# Editing an antibody Fv against an Omnitrophota RNA-binding protein

The target was an RNA-binding protein from an unclassified Candidatus Omnitrophota bacterium, possibly a single domain of it.

Target sequence: MEEKPLKPIIESIFERLSNPEGQKKNKLLDYWPQVAGAQISKHTKARFTSHKQVTVWVDDSTLAFELSQRYKFGILKQLQNLFGEGEVKDVKFFVGELR

Starting antibody Fv: VH: EVQLVQSGAEVKKPGESLKISCKGSGYSYKSQFVGWVRQMPGKGLEWMGIIHVRLNFKRYSPSFQGQVTISADKSITTAYLQWSSLKASDTAMYYCARDKFGGAFDYWGQGTLVTVSS VL: DIVMTQTPLSSPVTLGQPASISCRSSQSFGWGQVIVYLSWLQQRPGQPPRLLIYDASKRYSGVPDRFSGSGAGTDFTLKISRVEAEDVGVYYCMQTLPMPDTFGGGTKVEIK

Predicted starting complex, target first:
């Protein structure tokens, strides 16, 4: 599995985004494989579904439950580090088709 | 102080059943995952599975699926590991450990030595 | 399942000298590059395991600063800057995302 670097390519994309809410949403969509890692990103998609909530759809019910119950705290802290402590207040996991 | 206290050593014969326990004490945690780890004599550590004591969510290592039962009683903050029919190859030290938020086993029980011999 | 391979199997070290233990995974794991889900445990003779390092590099409370962890991707290292007599034991790396959790085979540190 190859991981993509987080260097100037990512920074360039952020600079081209047109507005604060669009930038925030595009940032999450564009960088989801780097955020979730190669193994998890194959089975998940994430979006902001409210002003400060990230929702993750997971194509496997066991994985969805594991992420929600065991790993939620760590994932929330990572999202807060990426977007700002006050910009992400919760993360939720649901079983569903990837969007 | 947070402690995990395991039930005492057991000497058993093949075919007998056994249920050992791991009781948590100290202040409550929102996350109550307890893992079970086997260490056969002179060998390394093997993850057997994990349980959320309050929610009864559990997951087994494939090597142990169907070989043991992991369960819990949330009213006394106790996790259990049980066999319906012990084998000589089940002779080992068994540890329980608390999982701190999905990333680290920070408290370990003292271990329960199970000896199975004819 | 993620296979964790430790080297060396045994590390005899002169008292006061450094020790270095390697842990390699069969593939990348964890949640991105920020939360690695890699721990290091110490098991002294006759005792249960004890947490030393979590999240690849963070020392657990009460662990002396001579212990340090590093690494990313598939390659991780535990270092003991100056080995003391109480550091004798077996050291294990462990990954905890994805399940099943898996341990390395262990590295025995002993004083020569």
């Amino acid at each position: 599995m190859e991981e993509k670097p987080l260097k100037p390519i990512i920074e360039s994309i952020f600079e081209r985004l047109s507005n604060p809410e669009g930038q925030k949403k595009n940032k999450l969509l564009d960088y989801w494989p780097q955020v979730a890692g190669a193994q998890i990103s194959k089975h998940t998609k994430a979006r902001f579904t409210s002003h400060k909530q990230v929702t993750v759809w997971v194509d496997d019910s066991t994985l969805a439950f594991e992420l929600s119950q065991r790993y939620k705290f760590g994932i929330l802290k990572q999202l807060q580090n990426l977007f700002g402590e006050g910009e992400v207040k919760d993360v939720k996991f649901f079983v569903g088709e990837l969007r | 102080e947070v402690q995990l206290v395991q039930s005492g050593a057991e000497v058993k014969k093949p075919g007998e059943s056994l249920k050992i326990s791991c009781k948590g004490s100290g202040y409550s945690y929102k996350s109550q995952f307890v893992g079970w780890v086997r260490q056969m004599p002179g060998k390394g550590l093997e993850w057997m599975g994990i349980i959320h004591v309050r929610l009864n969510f559990k997951r087994y290592s494939p090597s142990f699926q169907g070989q043991v039962t992991i369960s819990a009683d949330k009213s006394i903050t106790t996790a259990y590991l049980q066999w319906s029919s012990l084998k000589a190859s089940d002779t080992a030290m068994y540890y329980c450990a608390r999982d701190k938020f999905g990333g680290a086993f920070d408290y370990w029980g003292q271990g329960t030595l199970v000896t199975v011999s004819s | 399942d993620i296979v964790m391979t430790q080297t060396p199997l045994s590390s005899p070290v002169t008292l006061g000298q450094p020790a270095s233990i390697s842990c390699r995974s069969s593939q990348s794991f964890g949640w991105g590059q920020v939360i690695v889900y890699l721990s290091w445990l110490q098991q002294r003779p006759g005792q249960p395991p004890r947490l030393l390092i979590y999240d690849a590099s963070k020392r657990y409370s009460g662990v002396p600063d001579r212990f340090s962890g590093s690494g990313a991707g598939t390659d991780f290292t535990l270092k003991i800057s100056r080995v003391e007599a109480e550091d004798v034991g077996v050291y294990y790396c462990m990954q905890t995302l994805p399940m099943p959790d898996t341990f390395g085979g262990g590295t025995k540190v002993e004083i020569k």

Residues are numbered sequentially along each chain, without a standard antibody scheme. All structures, and every verdict on whether binding rose, fell or held, were computed rather than measured.

The site was almost entirely helical. Target Arg70 formed salt bridges with heavy-chain Asp99 and light-chain Asp101, while its neighbour Tyr71 lay against light-chain Tyr37 and Leu97. Heavy-chain aromatic residues covered target Phe65, Gln69 and Phe73. The light-chain CDR-L1 loop reached a hydrophobic patch formed by target Trp32, Ala36, Ile40, Leu67 and Ile75.

Each round edited the best design so far, called the reference, and was compared with it.

## Round 1: Heavy-chain position 99

Changing heavy-chain aspartate 99 to glutamine, in CDR-H3, weakened the modelled interaction. The aspartate had paired its negative charge with target Arg70. Glutamine can form hydrogen bonds but no salt bridge, which may have mattered in this design. The variant could not be placed reliably on the target and was dropped.

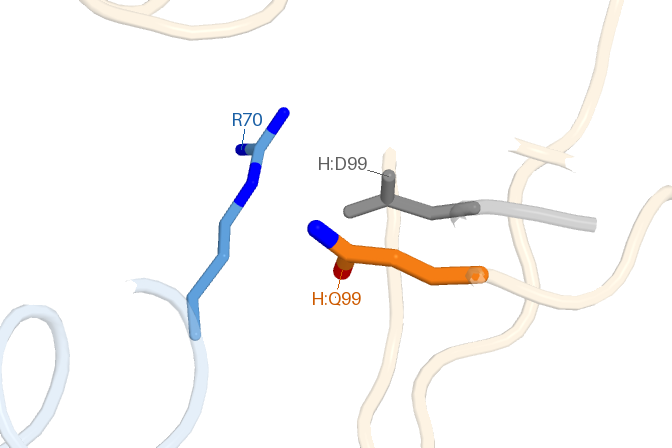
Heavy-chain aspartate 99 to glutamine beside target Arg70, with the old side chain gray, the new one orange and the target blue. Each close-up shows one of several predicted models, with close polar atoms joined by dashes; the description keeps to bonds found in a majority of the models.

## Round 2: Light-chain position 98

Computed binding went down with light-chain proline 98 to glutamate, in CDR-L3. The proline had no consistent target contact and the variant's pose was uncertain, so contacts do not explain the loss. Proline restricts the backbone and may have shaped the loop for its neighbours. It was retained.

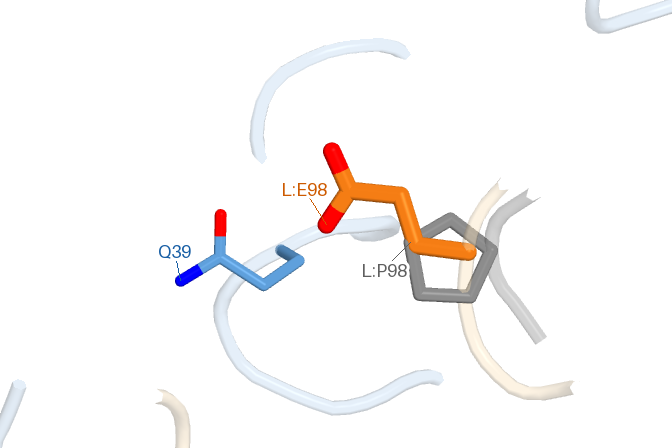
Light-chain proline 98 to glutamate near target Gln39, with the variant overlaid on the earlier pose.

## Round 3: Light-chain position 32

Light-chain glycine 32 to glutamate, in CDR-L1, lowered computed binding and was discarded. The glycine's backbone had hydrogen-bonded to the backbone of target Ala36, whereas the variant gave no dependable pose. Such a close approach may leave little room for a side chain, or require backbone angles that glycine adopts most easily.

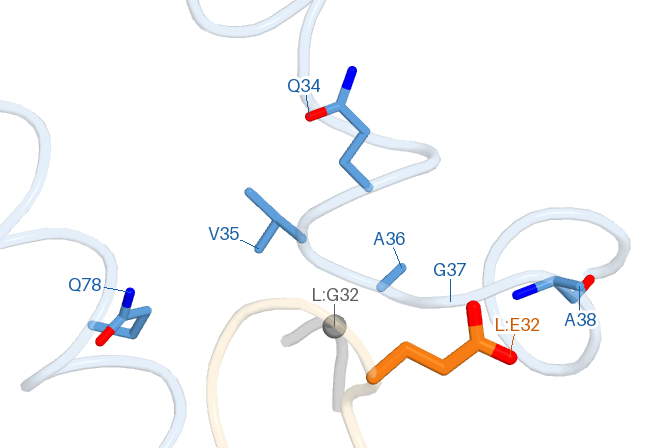
Light-chain glycine 32 to glutamate with target Gln34, Val35, Ala36, Gly37, Ala38 and Gln78.

## Round 4: Light-chain position 30

With light-chain glycine 30 to leucine, the modelled interaction got weaker. This CDR-L1 glycine had only grazed target Ala36 and Ile40, and the leucine's contacts could not be established. A bulky side chain could have crowded the target or reshaped the loop. The starting design remained the reference.

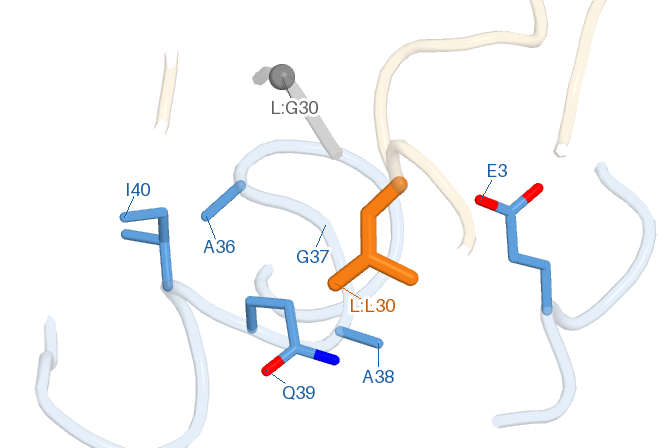
Light-chain glycine 30 to leucine, overlaid on the earlier pose, near target Glu3 and Ala36 through Ile40.

## Round 5: Light-chain position 31

Light-chain tryptophan 31 to phenylalanine, also in CDR-L1, strengthened the modelled interaction. Tryptophan had nestled against target Trp32, Ala36, Ile40, Leu67 and Ile75, with hydrogen bonds to Gln78 and the Val35 backbone. Phenylalanine kept that packing, except with Leu67, and made neither hydrogen bond.

Lost contacts alone do not explain a gain, but the smaller, wholly nonpolar ring may have fitted this hydrophobic patch more comfortably. The variant became the reference.

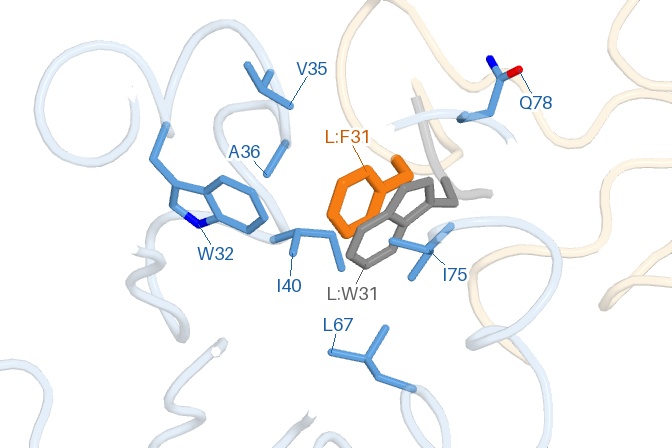
Light-chain tryptophan 31 to phenylalanine among target Trp32, Val35, Ala36, Ile40, Leu67, Ile75 and Gln78.

## Round 6: Heavy-chain position 33 and light-chain position 37

Heavy-chain phenylalanine 33 to aspartate came with light-chain tyrosine 37 to phenylalanine, and computed binding fell sharply. In CDR-H1, Phe33 had rested on target Gln69 and Arg70, while Tyr37 in CDR-L1 had met target Tyr71. No trustworthy pose emerged, and neither edit was kept. Exchanging a broad ring for a small charged group could have cost packing, but that effect cannot be separated from removing the tyrosine hydroxyl.

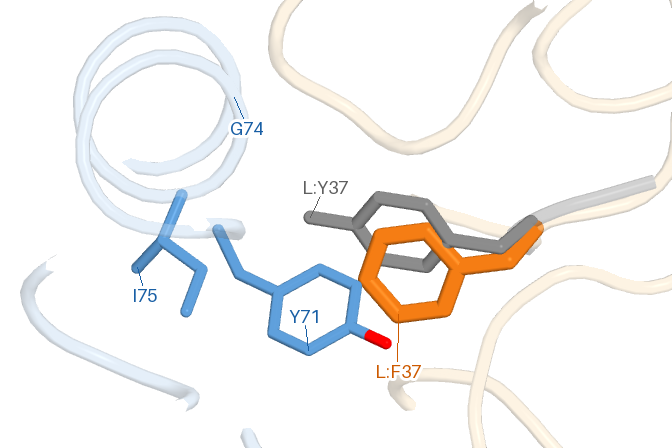
Light-chain tyrosine 37 to phenylalanine, overlaid on the earlier pose, with target Tyr71, Gly74 and Ile75.

## Round 7: Heavy-chain position 99

Heavy-chain aspartate 99 to glutamine, now in the design carrying light-chain Phe31, made the modelled interaction much weaker. The aspartate had still bridged to target Arg70, and the variant's placement was unresolved. This reference also appeared to depend on the charge pair, and it stayed unchanged.

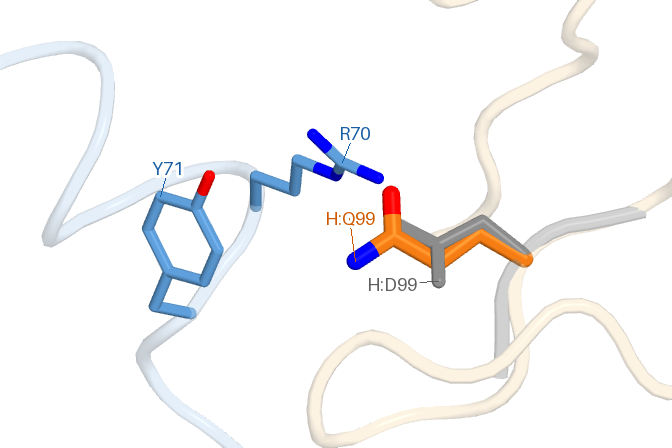
Heavy-chain aspartate 99 to glutamine, overlaid on the earlier pose, beside target Arg70 and Tyr71.

## Round 8: Light-chain position 32

Light-chain glycine 32 to glutamine sent computed binding far down and was set aside. The reference had the backbone hydrogen bond to target Ala36, but the variant had no clear binding position. Since neutral glutamine hurt as well as glutamate, space or backbone geometry seemed a likelier cause than charge.

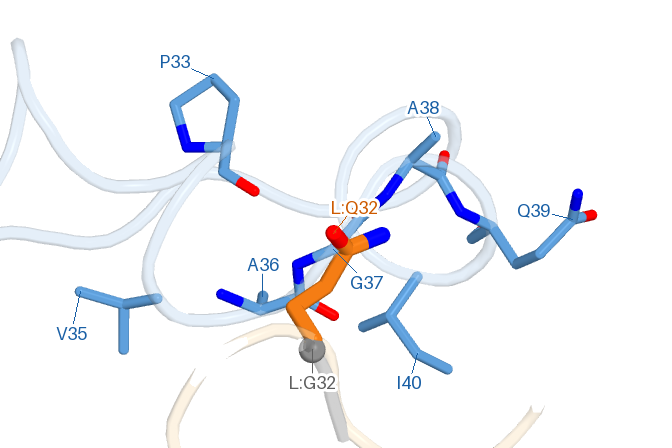
Light-chain glycine 32 to glutamine, overlaid on the earlier pose, near target Pro33 and Val35 through Ile40.

## Round 9: Light-chain positions 33 and 37

Together, light-chain glutamine 33 to methionine and tyrosine 37 to isoleucine greatly weakened the modelled interaction. In the reference, these CDR-L1 residues had touched target Leu6 and Tyr71 respectively. One edit removed a polar amide and the other replaced a ring with a branched side chain. With the new pose in doubt and neither edit tested alone, the cause remained open. Both were dropped.

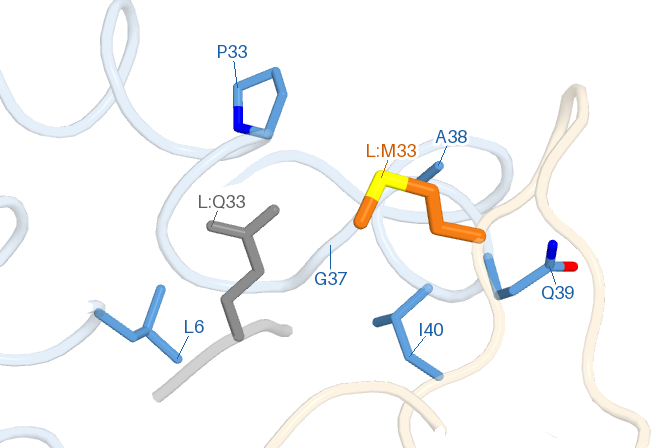
Light-chain glutamine 33 to methionine, overlaid on the earlier pose, with target Leu6, Pro33 and Gly37 through Ile40.

## Round 10: Heavy-chain position 102 and light-chain position 35

Heavy-chain glycine 102 to glutamate came with light-chain isoleucine 35 to leucine, and computed binding rose sharply. The CDR-H3 glycine had only brushed target Arg70 and Tyr71. Glutamate lay against Tyr71 and hydrogen-bonded to the target Gly74 backbone, a role suited to a flexible carbon stem ending in hydrogen-bond acceptors. In CDR-L1, leucine kept isoleucine's contacts with target Ile75 and Gln78 and added Gly74.

The pose also shifted. Heavy-chain Phe33 reached target Phe65, and heavy-chain Arg59 traded a salt bridge with target Glu66 for packing and a hydrogen bond with target Thr62. Heavy-chain Ile50 and Phe101 lost contact with target Arg70 and Phe73 respectively. The gain could not be assigned to either edit, and both entered the reference.

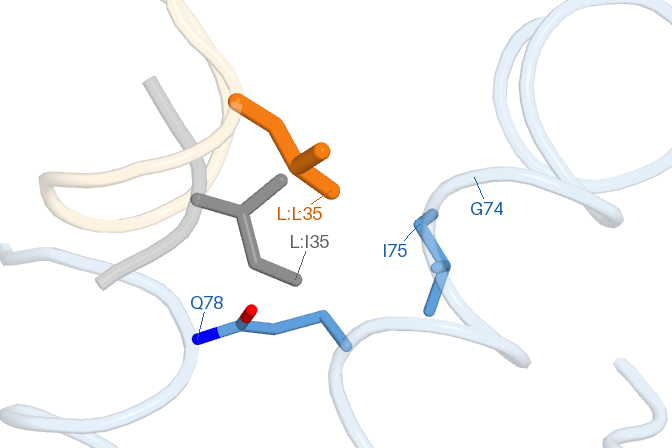
Light-chain isoleucine 35 to leucine with target Gly74, Ile75 and Gln78.

## Round 11: Heavy-chain position 99

On this reference, heavy-chain aspartate 99 to glutamine left computed binding about the same. Hydrogen bonds to target Arg70 and Tyr71 replaced the salt bridge. Light-chain Met99 gained packing with target Arg70, while heavy-chain Glu102 lost its contacts with target Tyr71 and Gly74.

The rearranged interface may have had enough support elsewhere to tolerate a neutral residue, a reminder that an edit's effect depends on its surroundings. With no gain, the aspartate stayed.

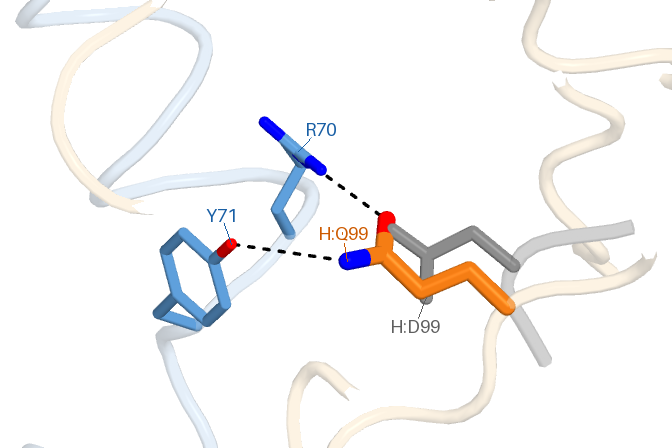
Heavy-chain aspartate 99 to glutamine with target Arg70 and Tyr71.

## Round 12: Heavy-chain position 101

The modelled interaction got stronger with heavy-chain phenylalanine 101 to lysine, in CDR-H3. Neither residue held a steady contact with the target, so direct contacts offer no explanation. After the earlier shift, this position may have faced solvent, which would suit a charged side chain. The lysine was carried into the reference.

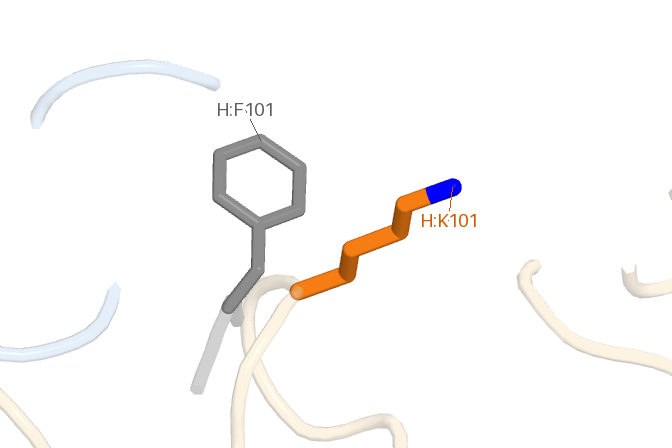
Heavy-chain phenylalanine 101 to lysine, with no target residue near enough to draw.

## Round 13: Heavy-chain position 102 and light-chain position 32

Combining heavy-chain glutamate 102 to aspartate with light-chain glycine 32 to tyrosine caused a large drop in computed binding. The glutamate had lain against target Tyr71 and Phe73 and hydrogen-bonded to the Phe73 and Gly74 backbone. The glycine had kept its backbone bond to target Ala36.

The variant's pose was too uncertain to interpret, and both edits were rejected. Aspartate may have been too short, but earlier results at light-chain position 32 suggest that tyrosine alone could have done the damage.

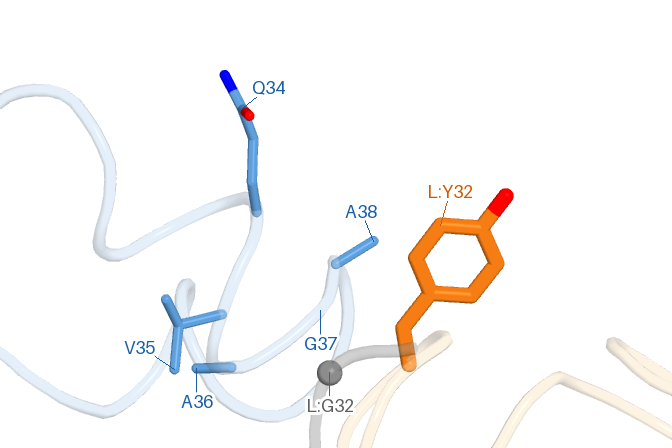
Light-chain glycine 32 to tyrosine near target Gln34, Val35, Ala36, Gly37 and Ala38.

## Round 14: Heavy-chain position 57

Computed binding held roughly steady after heavy-chain phenylalanine 57 to leucine, in CDR-H2. Leucine preserved the contact with target Phe65 and added Gln69. Heavy-chain Arg59 and light-chain Met99 also reached target Phe65, and heavy-chain Ile50 regained target Arg70. However, heavy-chain His52 and Leu55 lost target Phe65, and Leu55 also lost target Gln69. These exchanges apparently balanced, and the reference kept phenylalanine.

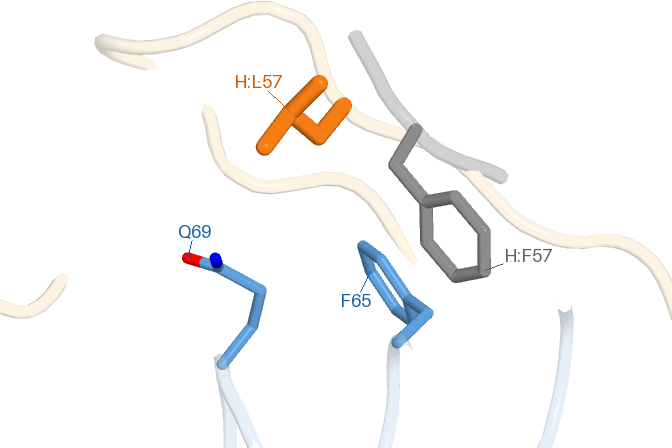
Heavy-chain phenylalanine 57 to leucine beside target Phe65 and Gln69.

## Round 15: Light-chain position 37

Light-chain tyrosine 37 to leucine left the modelled interaction essentially unchanged and was not adopted. Leucine still met target Tyr71, suggesting that an aromatic ring was dispensable here. Elsewhere, heavy-chain Leu55 lost target Phe65 and Gln69, and light-chain Gln27 lost its hydrogen bond to target Gln39. This tolerance cautions against blaming position 37 for rounds 6 and 9, though those used other residues and an earlier reference.

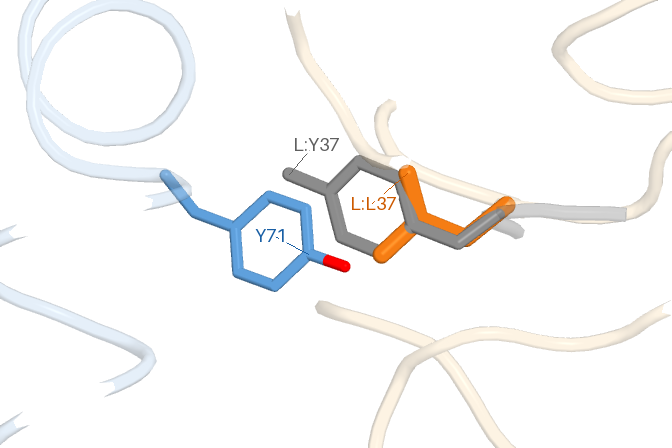
Light-chain tyrosine 37 to leucine beside target Tyr71, with the old binder overlaid on the new pose.

## Round 16: Heavy-chain position 102

Heavy-chain glutamate 102 to phenylalanine made the modelled interaction far weaker. Glutamate's packing with target Tyr71 and Phe73 disappeared, along with its hydrogen bonds to the Phe73 and Gly74 backbone, and the ring found no lasting contact. Light-chain Gln27 also lost its bond to target Gln39. The position seemed to favor a flexible hydrogen-bond acceptor over hydrophobic bulk, and glutamate stayed.

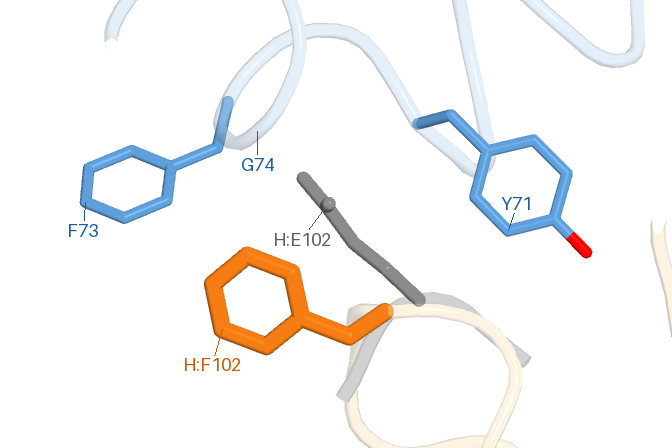
Heavy-chain glutamate 102 to phenylalanine with target Tyr71, Phe73 and Gly74, the old binder overlaid on the new pose.

## The resulting design

The best design came from round 12. It carried light-chain tryptophan 31 to phenylalanine and isoleucine 35 to leucine, plus heavy-chain phenylalanine 101 to lysine and glycine 102 to glutamate. Its computed binding was far stronger than at the start, and its interface was predicted with moderate confidence.

Final sequence: VH: EVQLVQSGAEVKKPGESLKISCKGSGYSYKSQFVGWVRQMPGKGLEWMGIIHVRLNFKRYSPSFQGQVTISADKSITTAYLQWSSLKASDTAMYYCARDKKEGAFDYWGQGTLVTVSS VL: DIVMTQTPLSSPVTLGQPASISCRSSQSFGFGQVLVYLSWLQQRPGQPPRLLIYDASKRYSGVPDRFSGSGAGTDFTLKISRVEAEDVGVYYCMQTLPMPDTFGGGTKVEIK

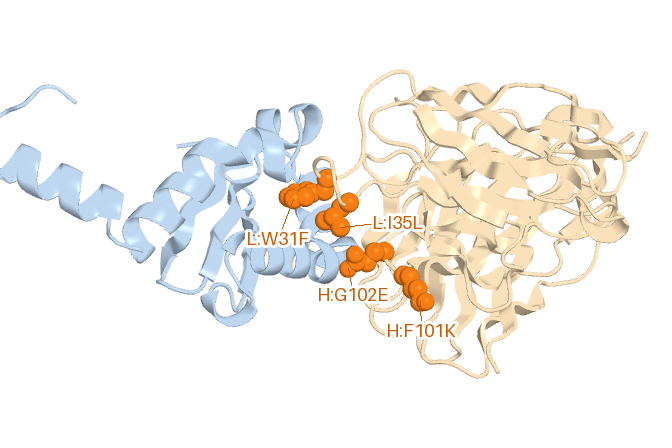
The final complex, with the target pale blue, the binder pale orange and side chains that differ from the start as orange spheres.

## What this target wants from a binder

On the target's hydrophobic patch, the predictions favor phenylalanine over tryptophan at light-chain position 31, with an aliphatic residue at light-chain 35 against target Ile75 and Gln78. Around target Arg70, they favor acidic partners. Heavy-chain Asp99 was the consistent choice, although glutamine matched it in one setting, and light-chain Asp101 shared that role but was never edited. Heavy-chain Glu102 is favored for reaching the backbone of target Phe73 and Gly74, with lysine preferred to phenylalanine at neighbouring heavy-chain 101.

Hydrophobic cover for target Phe65 and Tyr71 appears more adaptable, since leucine served about as well as the aromatic residues at heavy-chain 57 and light-chain 37. The predictions argue against adding side chains at light-chain Gly30 or Gly32, exchanging light-chain Pro98 for glutamate, or placing phenylalanine at heavy-chain 102.